# Fitting a minibinder to a bacterial GlcG/HbpS family heme-binding protein

How can a small helical protein cover a surface that mixes oily side chains, exposed backbone and charge? This site on a bacterial GlcG/HbpS family heme-binding protein posed that problem. Its helices presented phenylalanines and aliphatic residues alongside glycines and polar amides, while its loops carried a lysine and a glutamate.

Target sequence: MTLTLNDADRIADGCIAKARELGLQPLTVVILDAGAHYLVLKREDGAGFLRHQMAHAKAFGALGFGKGTRFFAEQSARNPQVVANMIAAIDGELFPSPGGVLVLDAEGRVAGAIGVSGDLGDRDEAAALGGIEAAGFAAATGGSA

Starting minibinder, 77 residues: SLSPEERRAKMVAMAQFFYYMKKAEPVTREQIRSFVRFFMPDATPEDIQTFLDTLRELGADEAVVRLFEEVAREVLG

Backbone model:
């Protein structure tokens, strides 16, 4: 299955609610469906000018590789030039920081992805997880089990 | 508007990324499908050949190379 607009709205609102609970910097949230179509872009008041590009790259890169962006954050430390060259090759459509999370349906299939930017990557990811969980979906961050 | 050299360099970079990121994990058809669909939607047969040649040069298992080729053909038509 793939995320609907209604699903994406619930996830995004839950993400922002979690961010306010945790006292995060203003966030930008992008949600893509399983085909990488935009469903939601929400920018909190005061969020940085180009955070939508970073949020998109987190969501899109996660879909393209099938791993949440925490995976790439870990790999950047081990293979920095390989990761940098890939990012250049795909015109920045992957951002190797936590905050890009796969949204999974009840059968564990990828239904879409959320990308969050505005605070530290770990905190962006925590807000994303809060939104996904509140909407009743499972998440894959790409981190080590 | 990319030159042939730039296209080759992009394919080499993507193949290196695929190889090193998947080195410790099984490669599945679905992972290849997503990679091709989202990162290489406009790849030509020559682009795919560059990618596959790079995987072979890096020492990728021939089974993986053939699986990538098969799935890329399915995705790109």
């Amino acid at each position: 299955m793939t995320l609907t607009l209604n699903d994406a709205d619930r996830i995004a609102d839950g993400c922002i609610a979690k961010a306010r609970e945790l006292g995060l910097q203003p966030l930008t949230v992008v949600i893509l469906d399983a085909g990488a179509h935009y469903l939601v872009l929400k920018r909190e008041d005061g969020a940085g000018f180009l955070r939508h590009q970073m949020a998109h790259a987190k969501a899109f890169g996660a879909l393209g590789f099938g791993k949440g962006t925490r995976f790439f954050a870990e790999q950047s430390a081990r293979n920095p030039q390989v990761v940098a060259n890939m990012i250049a090759a795909i015109d920045g459509e992957l951002f190797p920081s936590p905050g890009g999370v796969l949204v999974l349906d009840a059968e564990g299939r990828v239904a879409g992805a959320i990308g969050v930017s505005g605070d530290l990557g770990d905190r962006d990811e925590a807000a994303a997880l809060g939104g996904i969980e509140a909407a009743g979906f499972a998440a894959a961050t790409g981190g080590s089990a | 508007s990319l030159s042939p050299e730039e296209r080759r360099a992009k394919m080499v970079a993507m193949a290196q990324f695929f190889y090193y990121m998947k080195k410790a994990e099984p490669v599945t058809r679905e992972q290849i499908r997503s990679f091709v669909r989202f990162f290489m939607p406009d790849a030509t047969p020559e682009d795919i050949q560059t990618f596959l040649d790079t995987l072979r040069e890096l020492g990728a298992d021939e089974a993986v190379v053939r699986l990538f080729e098969e799935v890329a053909r399915e995705v790109l038509g």

Every structure and binding effect described here was computed, and none was measured. Each candidate was built from the best design so far, called the parent, and compared with it. Mutations always refer to the binder.

## K22N and F35M

Binder Lys22, in helix 1, rested against target Phe65. Binder Phe35, in helix 2, touched target Phe65 and Met86 and shared a backbone hydrogen bond with Gly64. The calculation favored K22N with F35M, and this candidate became the parent.

Asn22 made no lasting contact, while Met35 kept the hydrogen bond and Phe65 but left Met86. Elsewhere, binder Gln31 gained a hydrogen bond to the target's Gly66 backbone. Flexible methionine may have let the helices settle differently, although neither mutation was tested alone.

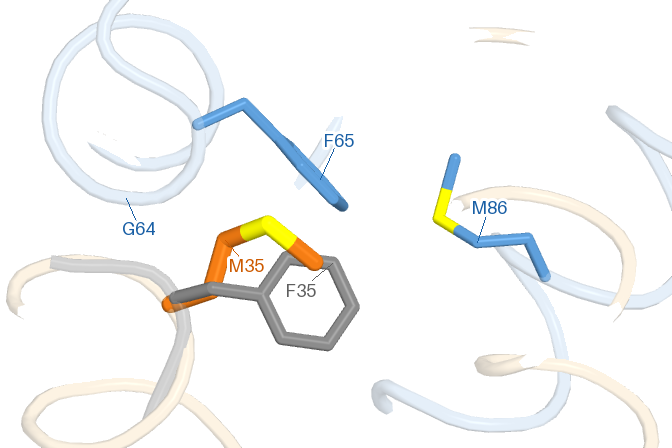
F35M near target Gly64, Phe65 and Met86, with the old side chain gray, the new one orange and target residues blue. Throughout, dashed lines are the polar contacts of just the one model drawn; the description keeps to bonds found in a majority of the models.

## E25L

E25L put leucine in the binder's loop, where Glu25 formed a salt bridge with target Lys67. Predicted binding was weaker. Leu25 only grazed target Lys67 and Phe71, suggesting that a useful charge pair had been traded for very little hydrophobic burial.

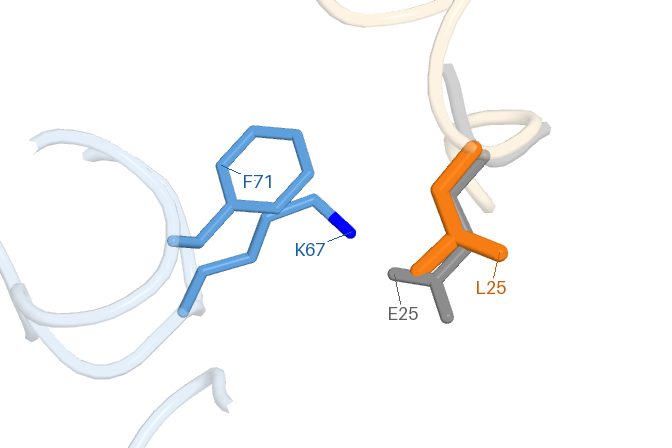
E25L beside target Lys67 and Phe71.

## F17R and M21L

This candidate changed two residues in helix 1. Binder Phe17 lay among target Phe65, Phe72, Val82, Val83 and Met86, and binder Met21 touched target Phe65, Lys67 and Phe71. The pair was strongly disfavored by the calculation.

The complex could not be modelled reliably. Placing charged arginine in an oily cluster was a plausible cause, though a contribution from Leu21 could not be excluded.

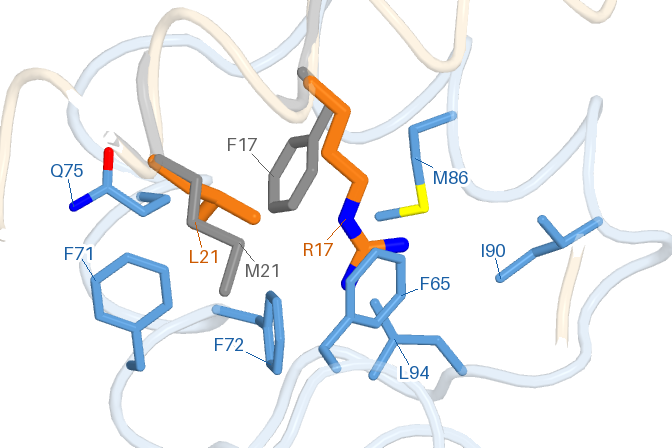
F17R and M21L laid onto the parent's pose, near target Phe65, Phe71, Phe72 and Met86.

## K10L

Binder Lys10, which leaned on target Ala89 from helix 1, became leucine. The predicted effect was strongly negative. Leu10 still touched Ala89, and packing shifted only modestly elsewhere, so the contacts did not explain the size of the loss.

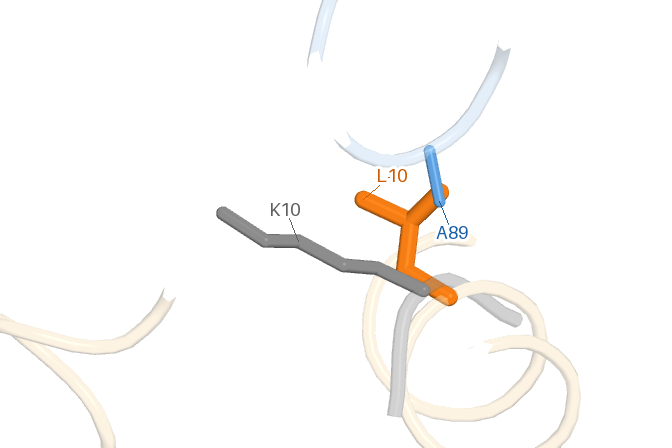
K10L next to target Ala89.

## F38Y

F38Y added a hydroxyl to binder Phe38, whose ring covered target Gly35, Ala36, Phe60, Leu63 and Gly64. Predicted binding was essentially unchanged, and the parent was kept.

Tyr38 hydrogen-bonded to the target's Gly35 backbone and retained most of the packing, though not with Leu63. The new bond may only have repaid the cost of taking polar groups out of water.

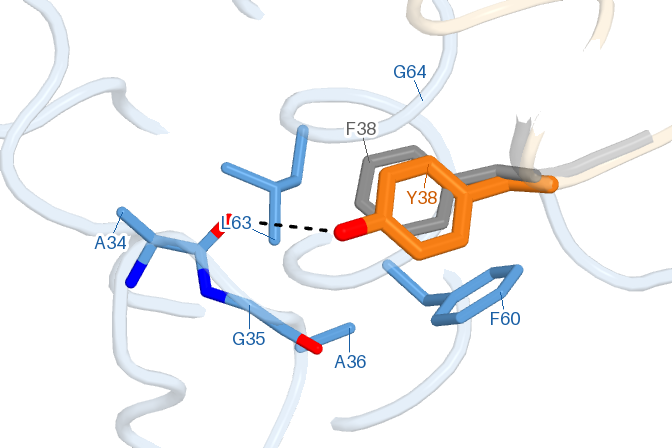
F38Y among target Gly35, Ala36, Phe60, Leu63 and Gly64.

## E25G and M35F

Glycine replaced binder Glu25, the partner of target Lys67, and phenylalanine replaced binder Met35, which contacted target Gly64 and Phe65. Together they made predicted binding much weaker.

Phe35 regained target Met86, but Gly25 had no stable contact. Losing the salt bridge and loosening the loop probably contributed, in line with E25L, although the restored ring may have shared the blame.

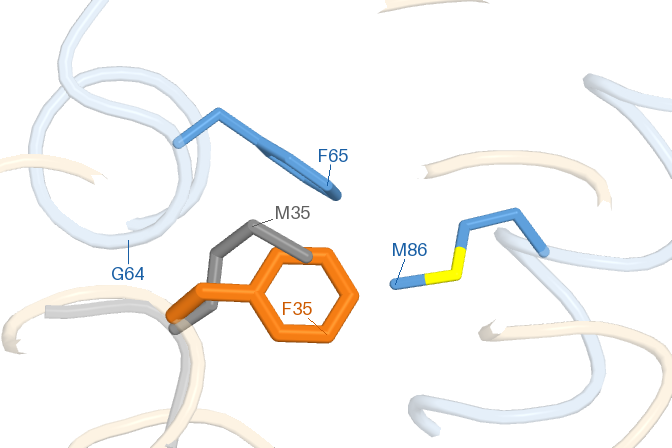
M35F with target Gly64, Phe65 and Met86.

## F17L and F38N

Here leucine replaced binder Phe17 in the cluster around target Phe72 and Met86, and asparagine replaced binder Phe38 over target Phe60 and Leu63. The calculation heavily disfavored the candidate.

No dependable binding geometry emerged. Shrinking an aromatic residue on each helix probably removed too much nonpolar surface, but the separate costs remained unknown.

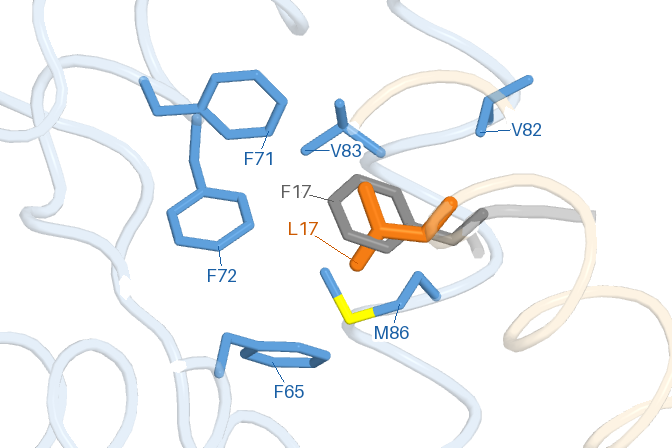
F17L amid target Phe65, Phe72, Val82, Val83 and Met86.

## Y20L and S34D

Binder Tyr20 touched target Val82, while binder Ser34 hydrogen-bonded to the backbone of target Leu63 and Gly64. Changing them to leucine and aspartate had a negative predicted effect.

Leu20 kept Val82 and added target Asn79, whereas Asp34 lost the hydrogen bonding. Unlike serine's hydroxyl, a carboxylate cannot donate to a backbone carbonyl, which made S34D the likelier, though unproven, cause.

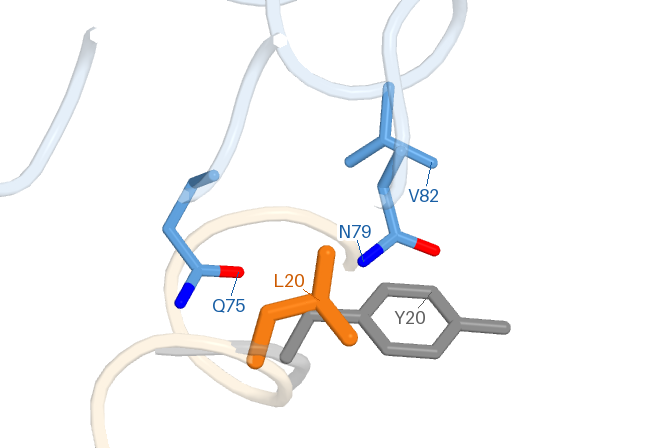
Y20L near target Gln75, Asn79 and Val82.

## Y20W

Binder Tyr20, still against target Val82, was next enlarged to tryptophan. The calculation showed no real preference, so tyrosine stayed. Trp20 also touched just Val82, suggesting that the extra ring area found nothing useful to cover.

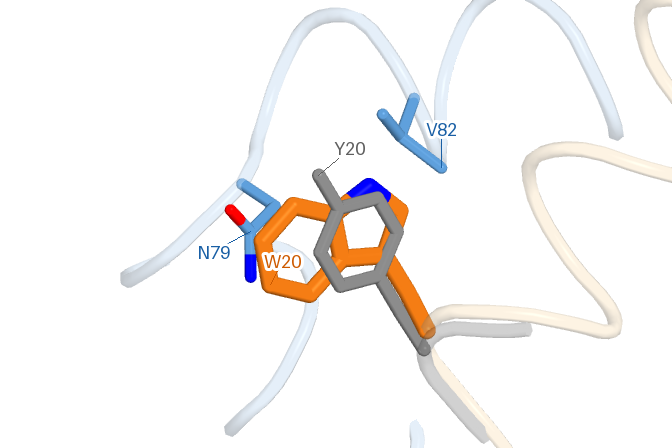
Y20W alongside target Asn79 and Val82.

## A13L and F38R

A13L enlarged binder Ala13 beside target Asn85, and F38R replaced the binder ring spanning target Ala36, Phe60 and Leu63. Predicted binding was far weaker.

Leu13 still met Asn85. Arg38 hydrogen-bonded to the target's Gly35 backbone but lost Ala36 and Leu63. Tyrosine had bonded there without penalty, so exchanging the ring for a charge seemed costly, although Leu13 could also have mattered.

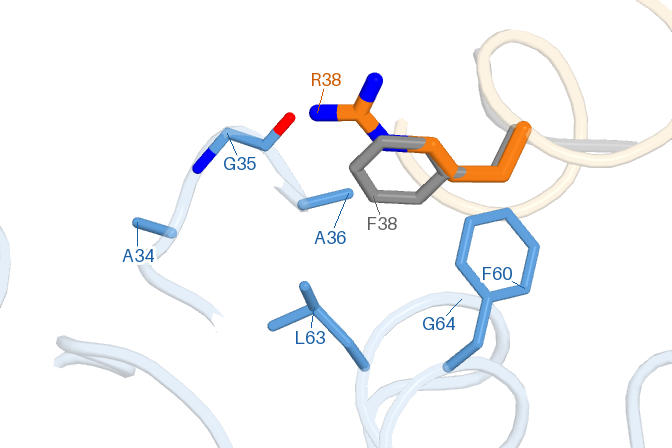
F38R facing target Gly35, Ala36, Phe60, Leu63 and Gly64.

## Q31W and F39L

In helix 2, binder Gln31 hydrogen-bonded to the target's Gly66 backbone, and binder Phe39 nestled against target Phe60, Gly64, Phe65 and Ile90. The predicted effect of Q31W with F39L was large and negative.

Trp31 instead lay against Phe65 and bonded to its backbone. Leu39 did not reach Phe60, and binder Phe38 lost that contact too. Poorer aromatic packing was one likely reason, inseparable here from the added bulk of Trp31.

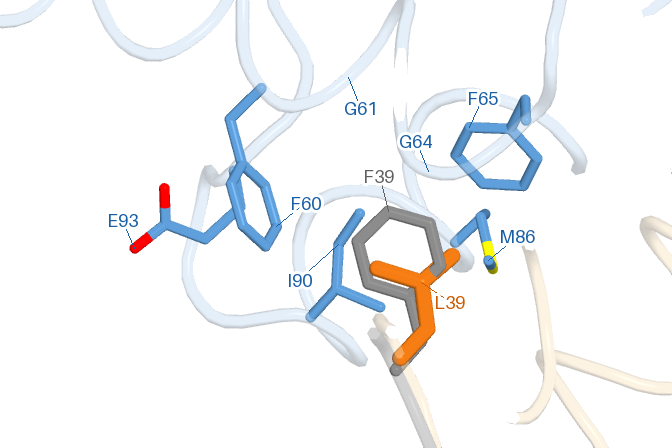
F39L with target Phe60, Gly64, Phe65 and Ile90.

## Q16F and F39R

Binder Gln16, which only brushed target Val82, became phenylalanine, while binder Phe39, against target Phe60, Phe65 and Ile90, became arginine. This combination was sharply disfavored by the calculation.

The binder's placement was too uncertain to assign contacts. Burying arginine among hydrophobic residues offered a reasonable explanation, leaving the effect of Phe16 unresolved.

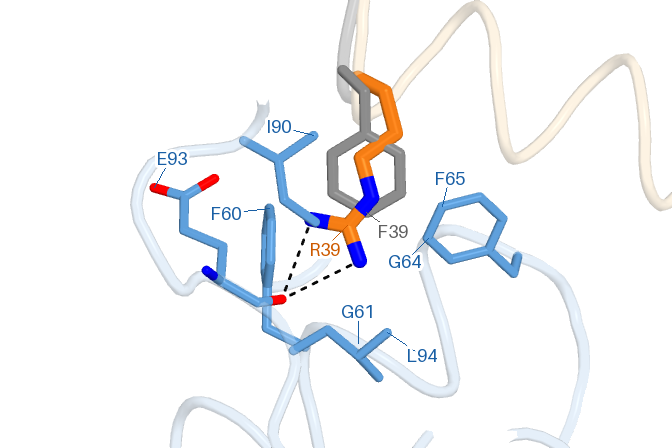
F39R near target Phe60, Phe65, Ile90 and Glu93.

## F38P

Proline took the place of binder Phe38, which reached from the target's Gly35 and Ala36 across to Phe60, Leu63 and Gly64. Predicted binding became much weaker.

Pro38 touched only Phe60. Proline offers little reach and lacks the amide hydrogen used in helical bonding, so it probably both uncovered the patch and strained helix 2.

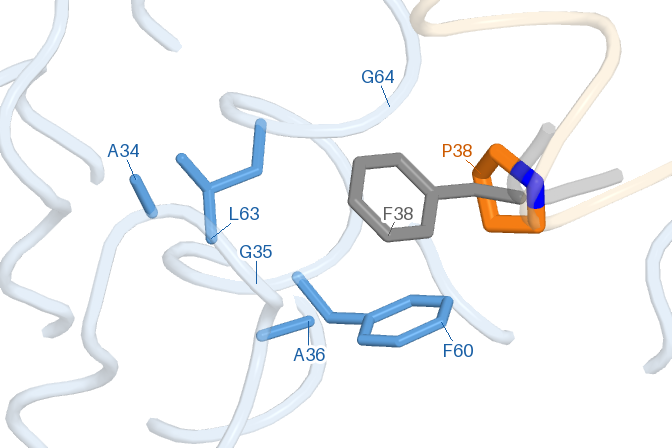
F38P opposite target Gly35, Ala36, Phe60, Leu63 and Gly64.

## K10Y and M35L

This candidate put tyrosine at binder Lys10, beside target Ala89, and leucine at binder Met35, beside target Gly64 and Phe65. The calculation strongly disfavored it.

Tyr10 added target Ile90, and Leu35 kept methionine's contacts, while binder Ala13 and Met14 lost target Asn85 and Ile90, respectively. These shifts gave no clear explanation, although the result echoed the earlier removal of Lys10.

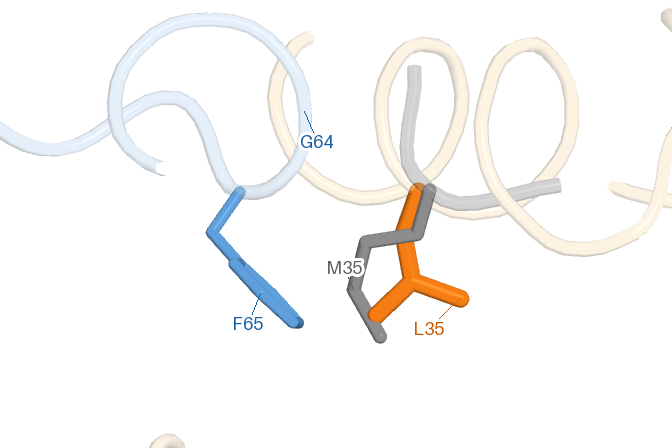
M35L beside target Gly64 and Phe65.

## F17K and R37F

Lysine replaced binder Phe17 in the cluster around target Val82, Val83 and Met86. Phenylalanine replaced binder Arg37, which scarcely reached target Ala34 and Gly35. A strongly negative predicted effect followed.

No trustworthy arrangement of the complex was found. As with F17R, a charge in place of the enclosed ring was the main suspect, but again a second mutation clouded the reading.

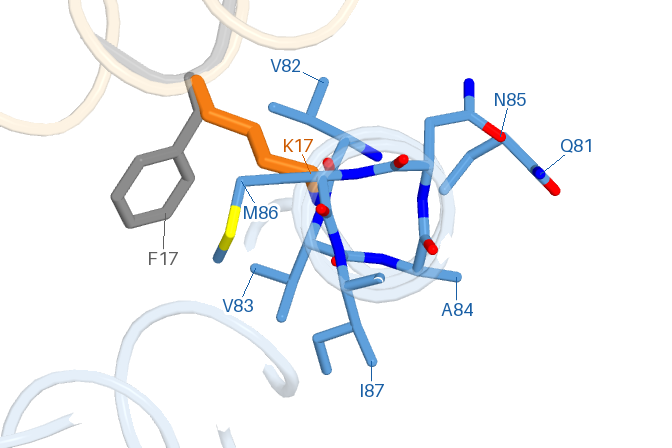
F17K laid onto the parent's pose, near target Val82, Val83, Asn85 and Met86.

## M14W

Binder Met14, touching target Ile90 from helix 1, became tryptophan. The mutation was disfavored by the calculation.

Trp14 kept Ile90 and added target Phe65, and binder Lys10 even gained a salt bridge with target Asp91. The contacts therefore did not account for the outcome. Possibly the rigid indole fitted less comfortably than methionine.

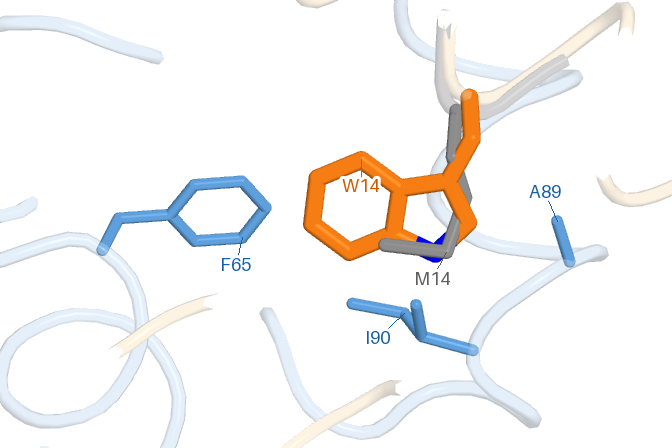
M14W with target Phe65, Ala89 and Ile90.

## Q31M and F39Y

Q31M removed the binder amide bonded to the target's Gly66 backbone, and F39Y added a hydroxyl to the binder ring against target Phe60, Gly64, Phe65 and Ile90. Predicted binding was weaker than the parent's.

Met31 lost the hydrogen bond and leaned on target Lys67. Tyr39 preserved the ring's contacts and bonded to the target's Glu93 backbone. Either losing the Gly66 bond or accommodating the hydroxyl may have outweighed that addition.

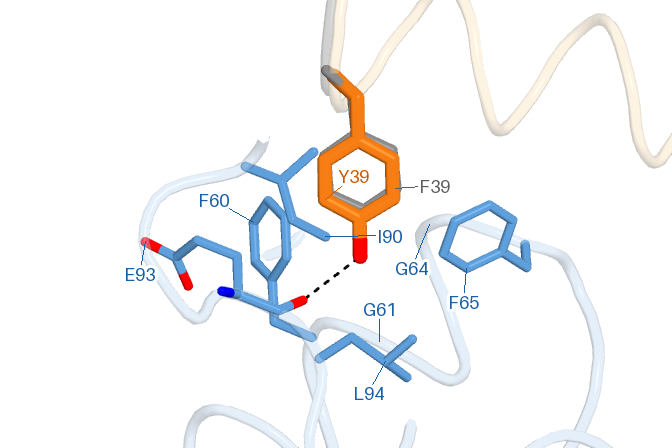
F39Y among target Phe60, Gly64, Phe65, Ile90 and Glu93.

## Q16H and Y20V

Binder Gln16 skimmed target Val82, and binder Tyr20, a helical turn away, rested on it. Substituting histidine and valine, respectively, had a positive predicted effect, and both mutations were carried forward.

His16 now lay against Val82, while Val20 met target Asn79. Binder Met14 also gained target Phe65 and Ala89. The pair may have covered this edge more evenly, though neither mutation could be credited alone.

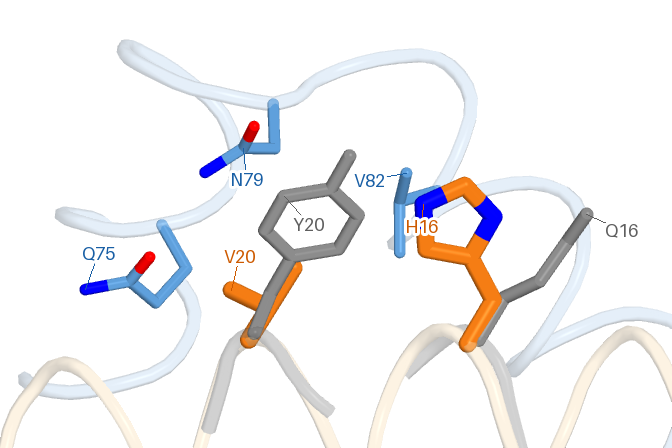
Y20V and Q16H near target Gln75, Asn79 and Val82.

## V27F

Val27, in the binder's loop, had no persistent target contact and was changed to phenylalanine. Predicted binding was stronger, and the mutation was kept.

Phe27 reached target Lys67, whose salt bridge with binder Glu25 survived. Binder Val20 and Met21 gained target Val82 and Phe72, respectively, while binder Met14 traded its contacts for target Met86. The ring probably covered lysine's hydrocarbon stem while leaving its charged tip available.

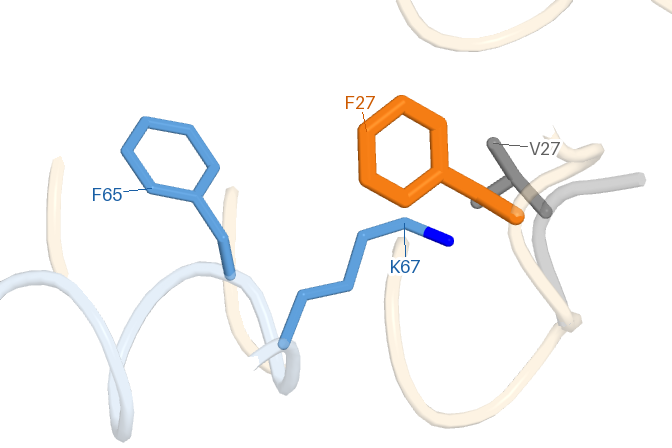
V27F beside target Phe65 and Lys67.

## What this target wants from a binder

The best design carried Q16H, Y20V, K22N, V27F and F35M. Its predicted binding was much stronger than that of the starting design, and its interface was modelled with confidence.

Final sequence: SLSPEERRAKMVAMAHFFYVMNKAEPFTREQIRSMVRFFMPDATPEDIQTFLDTLRELGADEAVVRLFEEVAREVLG

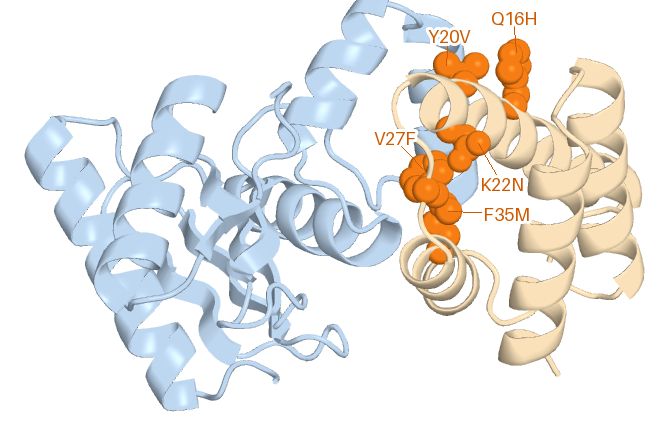
The final complex, with the target pale blue, the binder pale orange and side chains that differ from the start as orange spheres.

The predictions favored an aromatic core, with binder Phe17 against the target's Phe65, Phe72 and Met86 cluster, and binder Phe38 and Phe39 around target Phe60 and Gly64. Tyrosine was tolerated at binder position 38, whereas proline was not. Every candidate with a charged or smaller residue at one of these three positions was strongly disfavored, although most carried a second mutation.

Around that core, the calculation preferred designs that kept binder Glu25 paired with target Lys67, and the neutral hydrogen-bond donors at binder Gln31 and Ser34 facing target backbone. It also preferred binder Lys10, for unclear reasons, and flexible methionine at binder positions 14 and 35, the latter judged only from paired mutations.

At the rim, the predictions favored binder His16 with Val20 near target Val82 and Asn79, and an aromatic ring at binder position 27 against target Lys67. They gave no support to adding bulk or hydrogen bonds for their own sake: tryptophan at binder position 14 or 20 and tyrosine at 38 brought no predicted gain.